Mutations in a nanobody directed at a YdhG-like protein of Aliicoccus persicus

The nanobody covers a surface of the target, a YdhG-like domain-containing protein, that is built mainly from loops and neighboring strands and mixes aromatic, aliphatic and charged side chains. None of these binders has been made or assayed; both the structures and the effects on binding are computed.

Target sequence: MDINEYLDGYSETQQAFVQEIFDWISEKYPQLKQEVKWNQPMYTHEGTYIIAFSLSKAHMSVSPEFKGMDVFKDKIEAAGYTHSKMLFRIKYTDKVDYDLLSEMIEFNIEDKAGYTKFWRG

Starting nanobody: QVQLQESGGGLVQAGGSLRLSCAASERTDSIYRMGWFRQAPGREREFLAQIFWEDGFTYYAESVKDRTTISRDNAKNTVYLEMNNLNADDTGIYFCAALVLIEDEGGPLEEYWGQGTQVTVSS

Predicted complex (target, then binder):
Amino acid sequence: MDINEYLDGYSETQQAFVQEIFDWISEKYPQLKQEVKWNQPMYTHEGTYIIAFSLSKAHMSVSPEFKGMDVFKDKIEAAGYTHSKMLFRIKYTDKVDYDLLSEMIEFNIEDKAGYTKFWRG
Amino acid sequence: QVQLQESGGGLVQAGGSLRLSCAASERTDSIYRMGWFRQAPGREREFLAQIFWEDGFTYYAESVKDRTTISRDNAKNTVYLEMNNLNADDTGIYFCAALVLIEDEGGPLEEYWGQGTQVTVSS
Repeated sequence: MDINEYLDGYSETQQAFVQEIFDWISEKYPQLKQEVKWNQPMYTHEGTYIIAFSLSKAHMSVSPEFKGMDVFKDKIEAAGYTHSKMLFRIKYTDKVDYDLLSEMIEFNIEDKAGYTKFWRG
Repeated sequence: QVQLQESGGGLVQAGGSLRLSCAASERTDSIYRMGWFRQAPGREREFLAQIFWEDGFTYYAESVKDRTTISRDNAKNTVYLEMNNLNADDTGIYFCAALVLIEDEGGPLEEYWGQGTQVTVSS
């Protein structure tokens, strides 16, 4: 499944919200590859997972792996997002904290430099 | 090593239902999520459903969401798939998969697959 097929299953509001974020990532981080795995849009770098997204009815979940959650927990909470151990949630009505997303993406790119497995955890 | 064992496949009449189960070997504190995929003859393996182990949150492929339920039993390390109103297009090999977090010193997230169970839908 490609990303366009994935998005066709969601409402126009959900598609617009997510597409704005995906366009921003692709423009700012052209070195990342977009793909769909486990029905989850994700961005990879040199064969390794960087960040991924999952859509539900009320929110988008963001999955930067455990280490990303651990490093950025205080900033995730300060942005007002709920979270679990492995993901945090941005409601479609929330403001998207693009500075936080940038920090997570850049952290994972640097921390996973030379990493050979798809998942870090 | 995590091992996954699917059960519940077989021959089903069109319009009927399936209920599959998949038990993971004992490493309960390490499961991040489990899911179900299927592969029809001559086609790529397709995602059906997944469940995030910690919070129980579920995600479904759009094509099957109206008739499919994924659920879990944490005590048994077991994930279930229920699918109703089966038709011939549902024939294929159904695979269980798990993403398992190795938590010592930030160990890797590992992806494990079952051997698959055949489901055949007859008219």

Numbering runs sequentially along each chain rather than by an antibody scheme. All mutations are in the binder, and each design is built on and compared with the reference, the best design so far.

Design 1 combines Y32F and G35S in CDR1 with E54Y in CDR2. In the starting binder, Tyr32 rests on target Met86, Gly35 grazes target Trp38, and Glu54 lies against target Lys85, hydrogen bonding to its backbone. Together the changes sharply decrease predicted affinity. No reliable pose emerges, so blame cannot be assigned, although replacing the carboxylate at 54 could cost its backbone bond. The reference is unchanged.

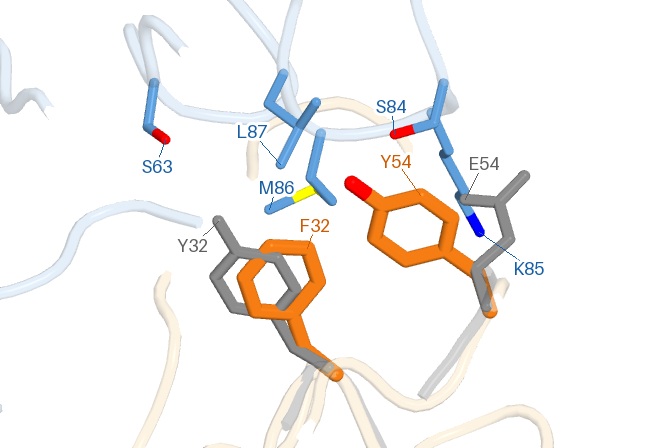
E54Y and Y32F laid onto the earlier pose near target Ser84, Lys85 and Met86, with old side chains gray, new ones orange and target residues blue. The close-ups each come from a single predicted structure, whose polar contacts are dashed; the text goes by what most predictions agree on, which may be fewer bonds.

Design 2 carries Y59M in CDR2, where the tyrosine contacts target Ser54 and Leu55 and hydrogen bonds to Ser61. The computed effect on binding is about neutral, and the mutation is not kept. Methionine only brushes target Ser54, and the salt bridge from binder Asp55 to target Arg89 disappears. The contacts do not explain why these losses cost so little.

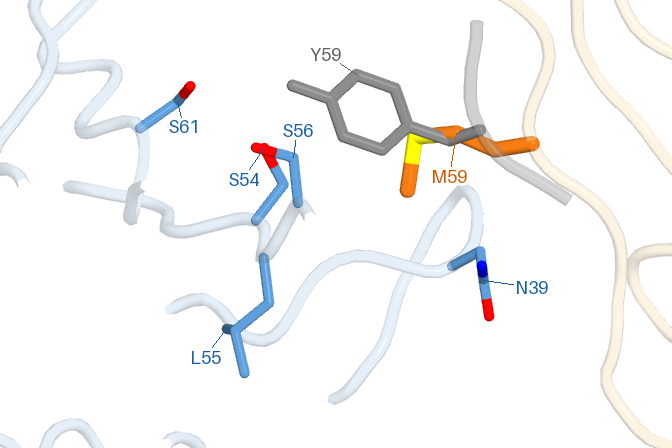
Y59M beside target Ser54, Leu55 and Ser61.

Design 3 makes A97Y in CDR3, at an alanine that sits against target Trp38. Set against the reference, this variant is predicted to be a much weaker binder and is discarded. It has no dependable pose. Binder Phe37, Phe47 and Gln50 also surround that tryptophan, probably leaving no room for another ring.

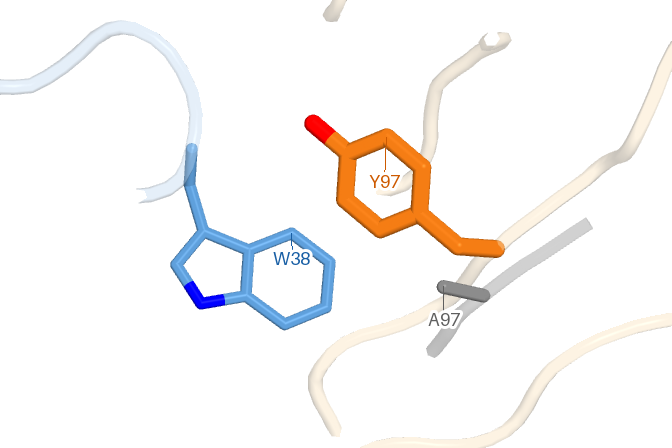
A97Y next to target Trp38.

Design 4 joins F57Y in CDR2 to A98F and L109Y in CDR3. Phe57 contacts target His59, Ala98 just reaches target Trp38, and Leu109 lies on target Trp119 and Gly121. The combination likely loses to the reference on predicted binding and is dropped. Its placement is uncertain; each mutation adds bulk, but none can be singled out.

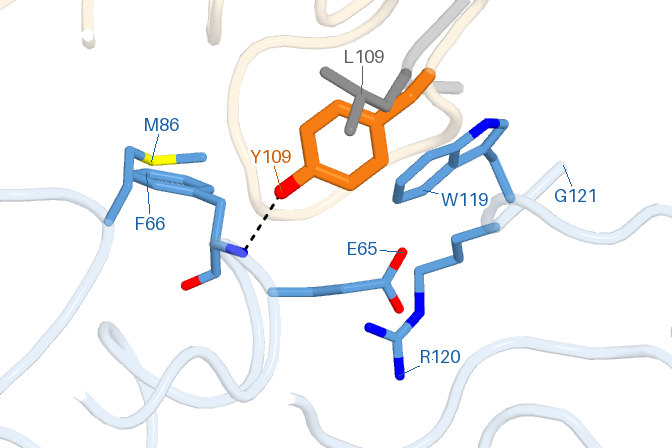
L109Y among target Met86, Trp119, Arg120 and Gly121.

Design 5 introduces P108S in CDR3, where the proline leans on target Lys117. The change increases modelled affinity and gives a new reference. Ser108 lies against target Gly121, while binder Leu101 gains contact with target Phe66 and Lys85, and binder Leu109 with target Met86. Removing the proline's backbone constraint may let the loop settle onto this largely hydrophobic patch.

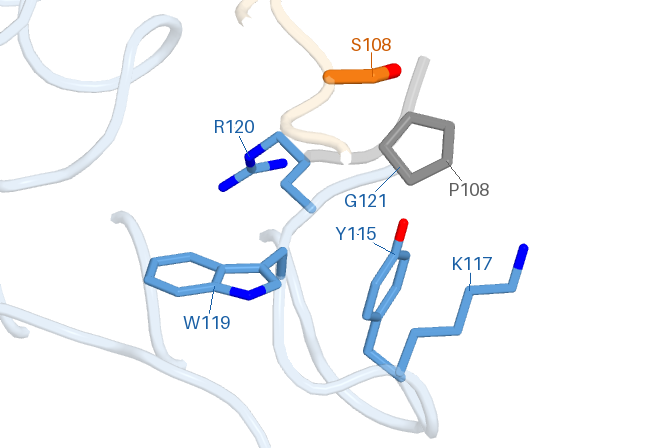
P108S near target Lys117 and Gly121.

Design 6 tests L99I, at a CDR3 leucine touching target Trp38 and Trp119. The computed effect is favorable for binding, and Ile99 is carried forward. Its partners are the same tryptophans. Branching closer to the backbone may improve the fit or steady the loop, but the contacts alone do not show why it helps.

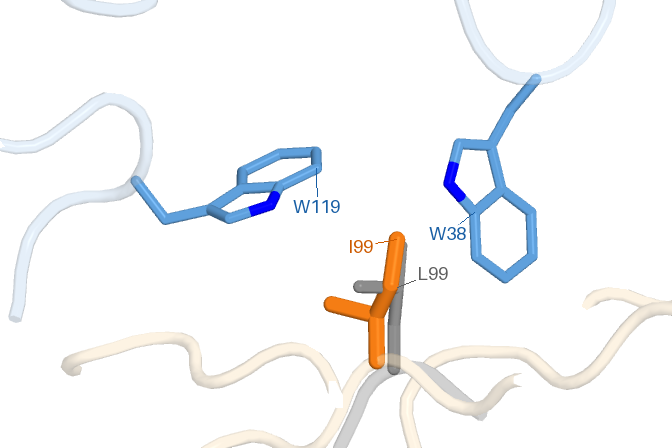
L99I with target Trp38 and Trp119.

Design 7 combines G35I, F57Y and L101I. Gly35 is at the fringe of target Trp38, Phe57 now contacts target His59 and Arg89, and Leu101 covers target Phe66, Lys85 and Met86. The variant is expected to bind far more weakly than the reference, which stands. No credible pose is obtained. Crowding near the tryptophan by Ile35 is one possible cause, but the mutations are not separated.

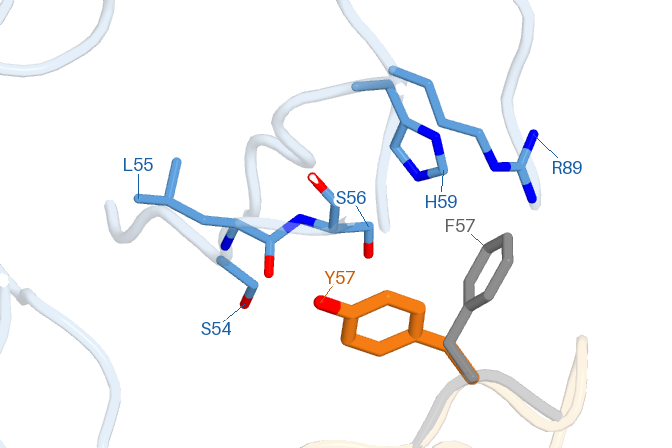
F57Y laid onto the earlier pose near target His59 and Arg89.

Design 8 carries Y59S. In the current reference, Tyr59 lies on target Ser54 and hydrogen bonds to Ser56. On modelled binding the mutation likely loses, and it is not adopted. Serine gives up both contacts and only skims target Asn39. Since methionine was tolerated, this version of CDR2 may need a longer side chain here more than a hydrogen bond.

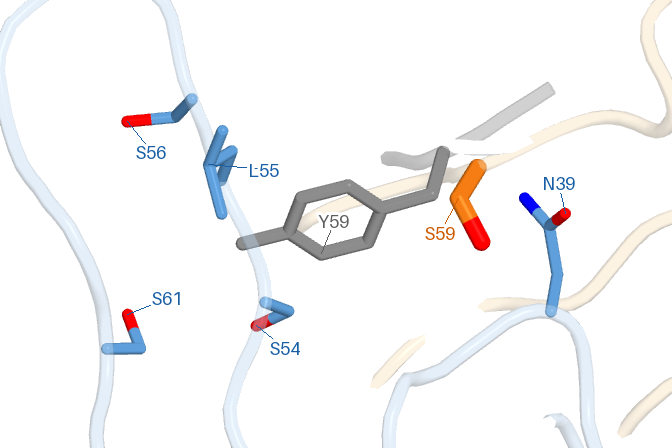
Y59S near target Asn39, Ser54 and Ser56.

Design 9 makes L109M. The leucine contacts target Glu65, Met86 and Trp119, and its backbone hydrogen bonds to that of target Arg120. The change decreases predicted affinity, so the reference keeps leucine. Methionine preserves all these interactions, which leaves the decline unexplained.

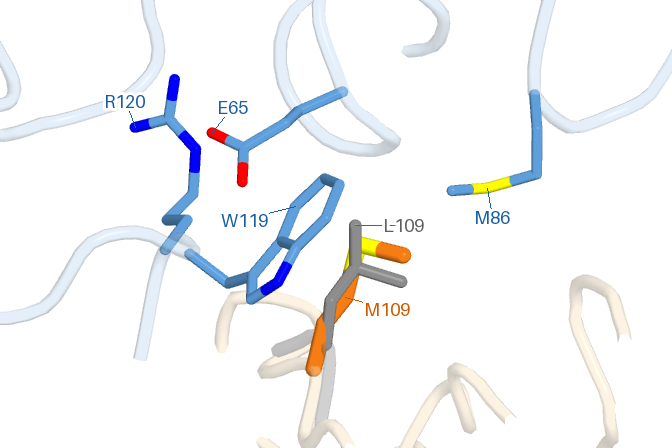
L109M among target Glu65, Met86, Trp119 and Arg120.

Design 10 brings together Y32F, R33M and L109M. Tyr32 rests on target Met86, CDR1 Arg33 lies along target Trp38 and hydrogen bonds to Gln40, and Leu109 sits as just described. The computed effect is favorable, and this becomes the reference. Phe32 stays on target Met86, Met33 touches both target tryptophans, and Met109 leaves target Glu65 but retains its other contacts. Binder Gln50 switches its hydrogen bond from the backbone of target Trp38 to Gln40. Removing a hydroxyl and a charge plausibly suits this nonpolar surface. Because L109M was unfavorable alone, the CDR1 pair probably either outweighs it or changes its fit.

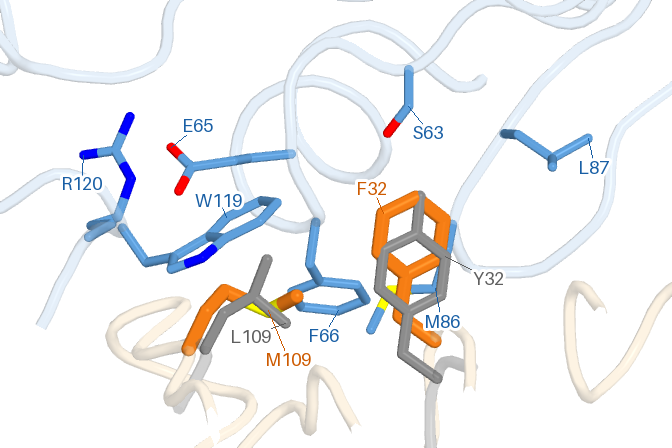
L109M and Y32F around target Phe66, Met86 and Trp119.

Design 11 combines S30N in CDR1 with F57T and Y59S. Ser30 scarcely reaches target Lys85 and Met86, Phe57 contacts target His59 and Arg89, and Tyr59 lies on target Ser54 and Leu55, hydrogen bonding to Ser56. The variant is predicted to be a stronger binder and replaces the reference. Asn30 hydrogen bonds to target Lys85, while Thr57 only brushes target Ser56, and Ser59 target Trp38 and Asn39. Binder Gln50 loses its bond to target Gln40, and binder Asp55 its contacts with target Ser84 and Leu87. The new bond may contribute, as may a slimmer CDR2; Y59S evidently fares differently in this company than alone.

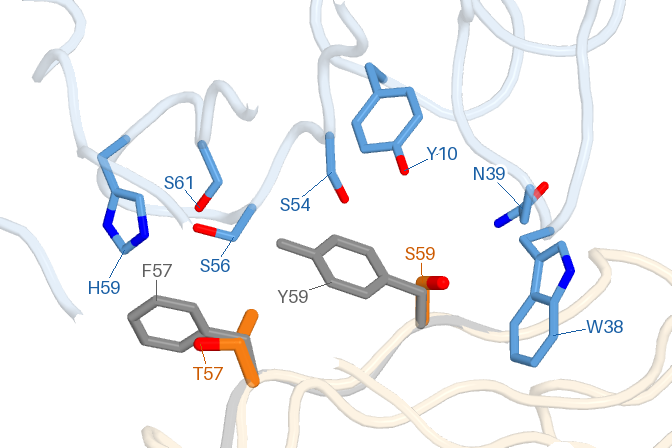
Y59S and F57T near target Asn39, Ser56 and His59.

Design 12 tests S108A, at a serine that now makes only glancing contact with target Arg120 and Gly121. It likely ties with the reference on predicted binding, and serine stays. Alanine sits against target Gly121, while the salt bridge from binder Asp104 to target Lys85 is lost. The hydroxyl seems dispensable, consistent with the earlier gain coming from removal of proline.

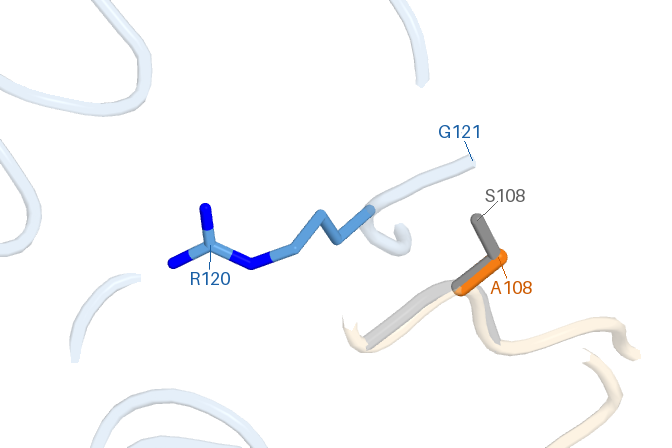
S108A beside target Arg120 and Gly121.

Design 13 makes the reversion S59Y, where serine lightly touches target Trp38 and Asn39. The change decreases modelled affinity and is not retained. Tyrosine contacts target Ser54, Leu55 and Ser56, and binder Gln50 regains its bond to target Gln40, though binder Phe52 loses contact with that glutamine. A broader contact is thus not necessarily better. Read with design 8, this suggests that the preferred size at 59 depends on the rest of the binder, perhaps on neighboring position 57.

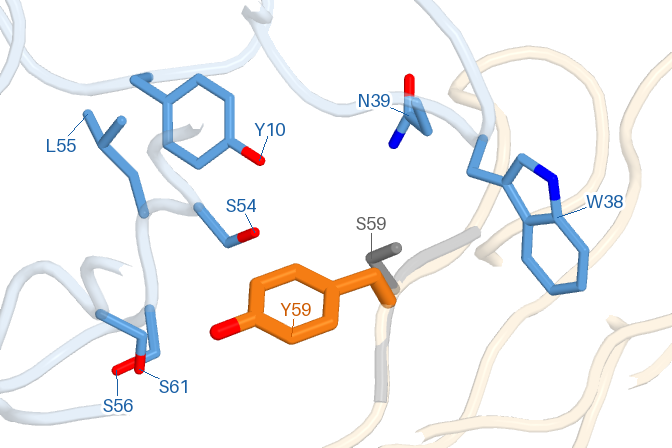
S59Y facing target Ser54, Leu55 and Ser56.

Design 14 carries A97V, again at the alanine against target Trp38. The computed effect is unfavorable, and alanine remains. Valine still touches the tryptophan, and hydrogen bonds appear from binder Gln50 to target Gln40 and from binder Ser59 to target Asn39, but binder Met109 comes off target Met86. Even modest bulk here may shift the binder, in keeping with the larger penalty for tyrosine.

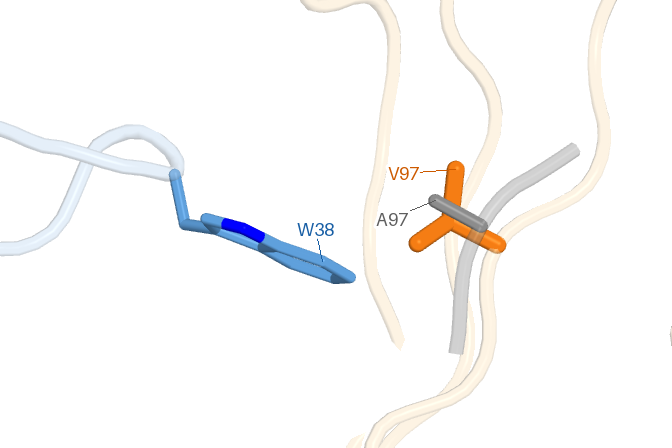
A97V against target Trp38.

Design 15 combines F32I, F52Y and S59A. Phe32 rests on target Met86, CDR2 Phe52 contacts target Gln40, Ser54 and Leu87, and Ser59 skims target Trp38 and Asn39. The variant is expected to be a far weaker binder, and the reference holds. Ile32 keeps its partner, Tyr52 now lies on target Met86 and Leu87, and Ala59 grazes target Ser54. Despite some new packing elsewhere, binder Asn30 and Asp104 lose their polar links to target Lys85, and binder Leu101 leaves target Met86. Rearrangement around this target loop may explain the drop, though no one mutation is isolated.

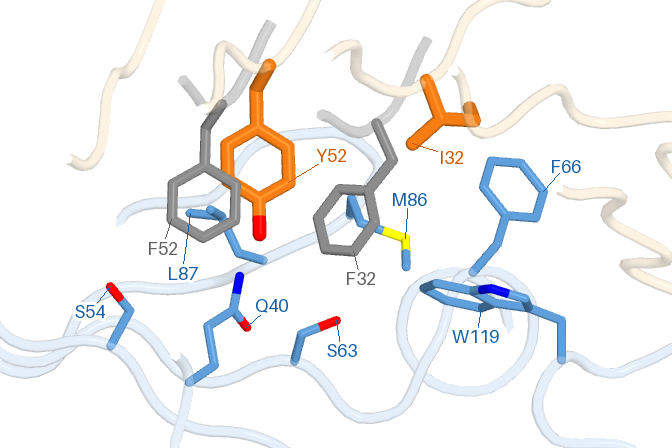
F52Y and F32I near target Gln40, Met86 and Leu87.

Design 16 groups F52L with D104N and E111R in CDR3. Phe52 sits as above, Asp104 forms a salt bridge with target Lys85, and Glu111 hydrogen bonds to target Trp119. On predicted binding the combination likely loses by a wide margin, and it is dropped. No trustworthy pose is found. The loss of an aromatic ring, the neutralized acid or the reversed charge could each be responsible.

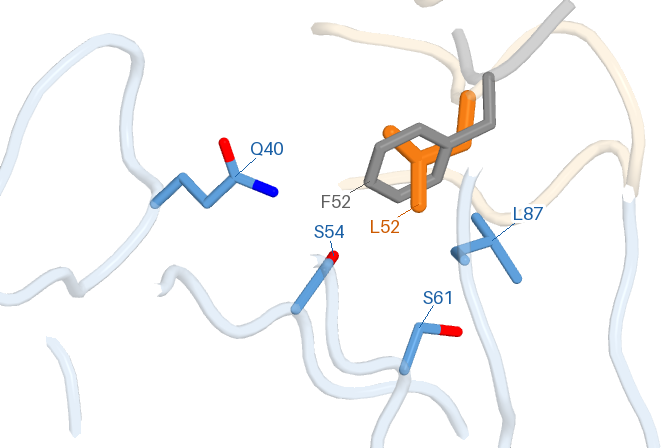
F52L near target Gln40, Ser54 and Leu87.

Design 17 makes E111P, at the glutamate that hydrogen bonds to target Trp119. The change greatly decreases predicted affinity and is rejected. The complex cannot be modelled with confidence. Proline lacks a side-chain acceptor and restricts the backbone, so either the lost bond or a distorted CDR3 may be the cause.

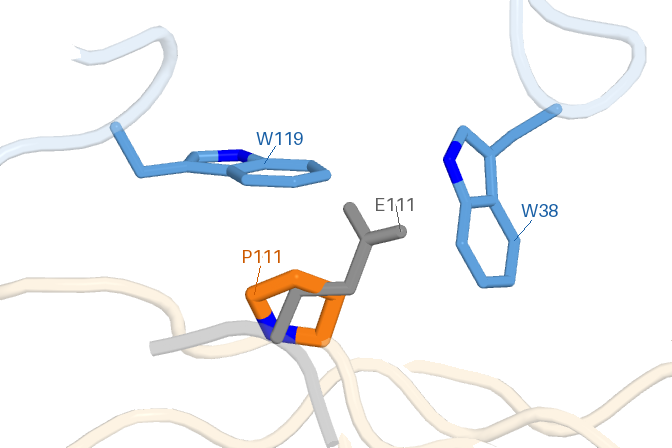
E111P near target Trp38 and Trp119.

The best design overall is design 11, which carries S30N, Y32F, R33M, F57T, Y59S, L99I, P108S and L109M. It is predicted to bind far better than the starting nanobody, and its interface is modelled with confidence.

Final nanobody: QVQLQESGGGLVQAGGSLRLSCAASERTDNIFMMGWFRQAPGREREFLAQIFWEDGTTSYAESVKDRTTISRDNAKNTVYLEMNNLNADDTGIYFCAAIVLIEDEGGSMEEYWGQGTQVTVSS

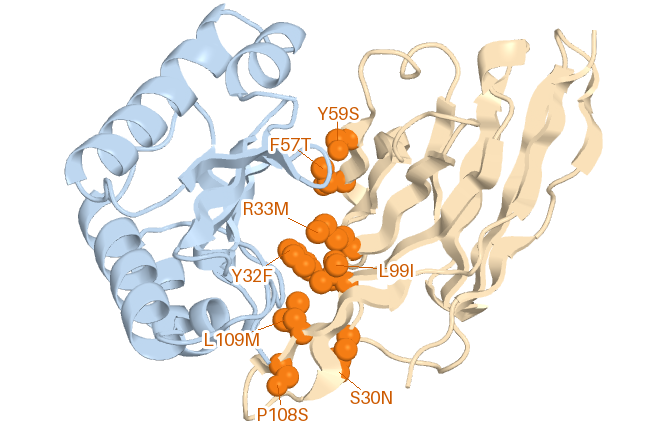
The whole final complex, with the target pale blue, the binder pale orange and side chains that differ from the start as orange spheres.

The predictions favor a close-fitting, mostly nonpolar cover for target Trp38, Trp119 and Met86. Binder Met33 and Ile99 reach both tryptophans; Phe37, Phe47, Gln50 and a small Ala97 surround target Trp38; and Phe32, Leu101 and Met109 gather on target Met86, with Phe52 on neighboring Leu87. Around this core, the favored design offers target Lys85 the binder's Asn30, Glu54 and Asp104, pairs binder Asp55 with target Arg89, and bonds binder Glu111 to target Trp119, although most of these polar links are not tested individually. Position 108 does better with a small residue than with proline. Ser59 is favored only in the later background containing Asn30 and Thr57, and Met109 appears in an improvement only alongside Phe32 and Met33. The predictions argue against enlarging position 97 or placing proline at 111, and every combination that alters Gly35 or Phe52 fares badly, though those positions are never changed alone.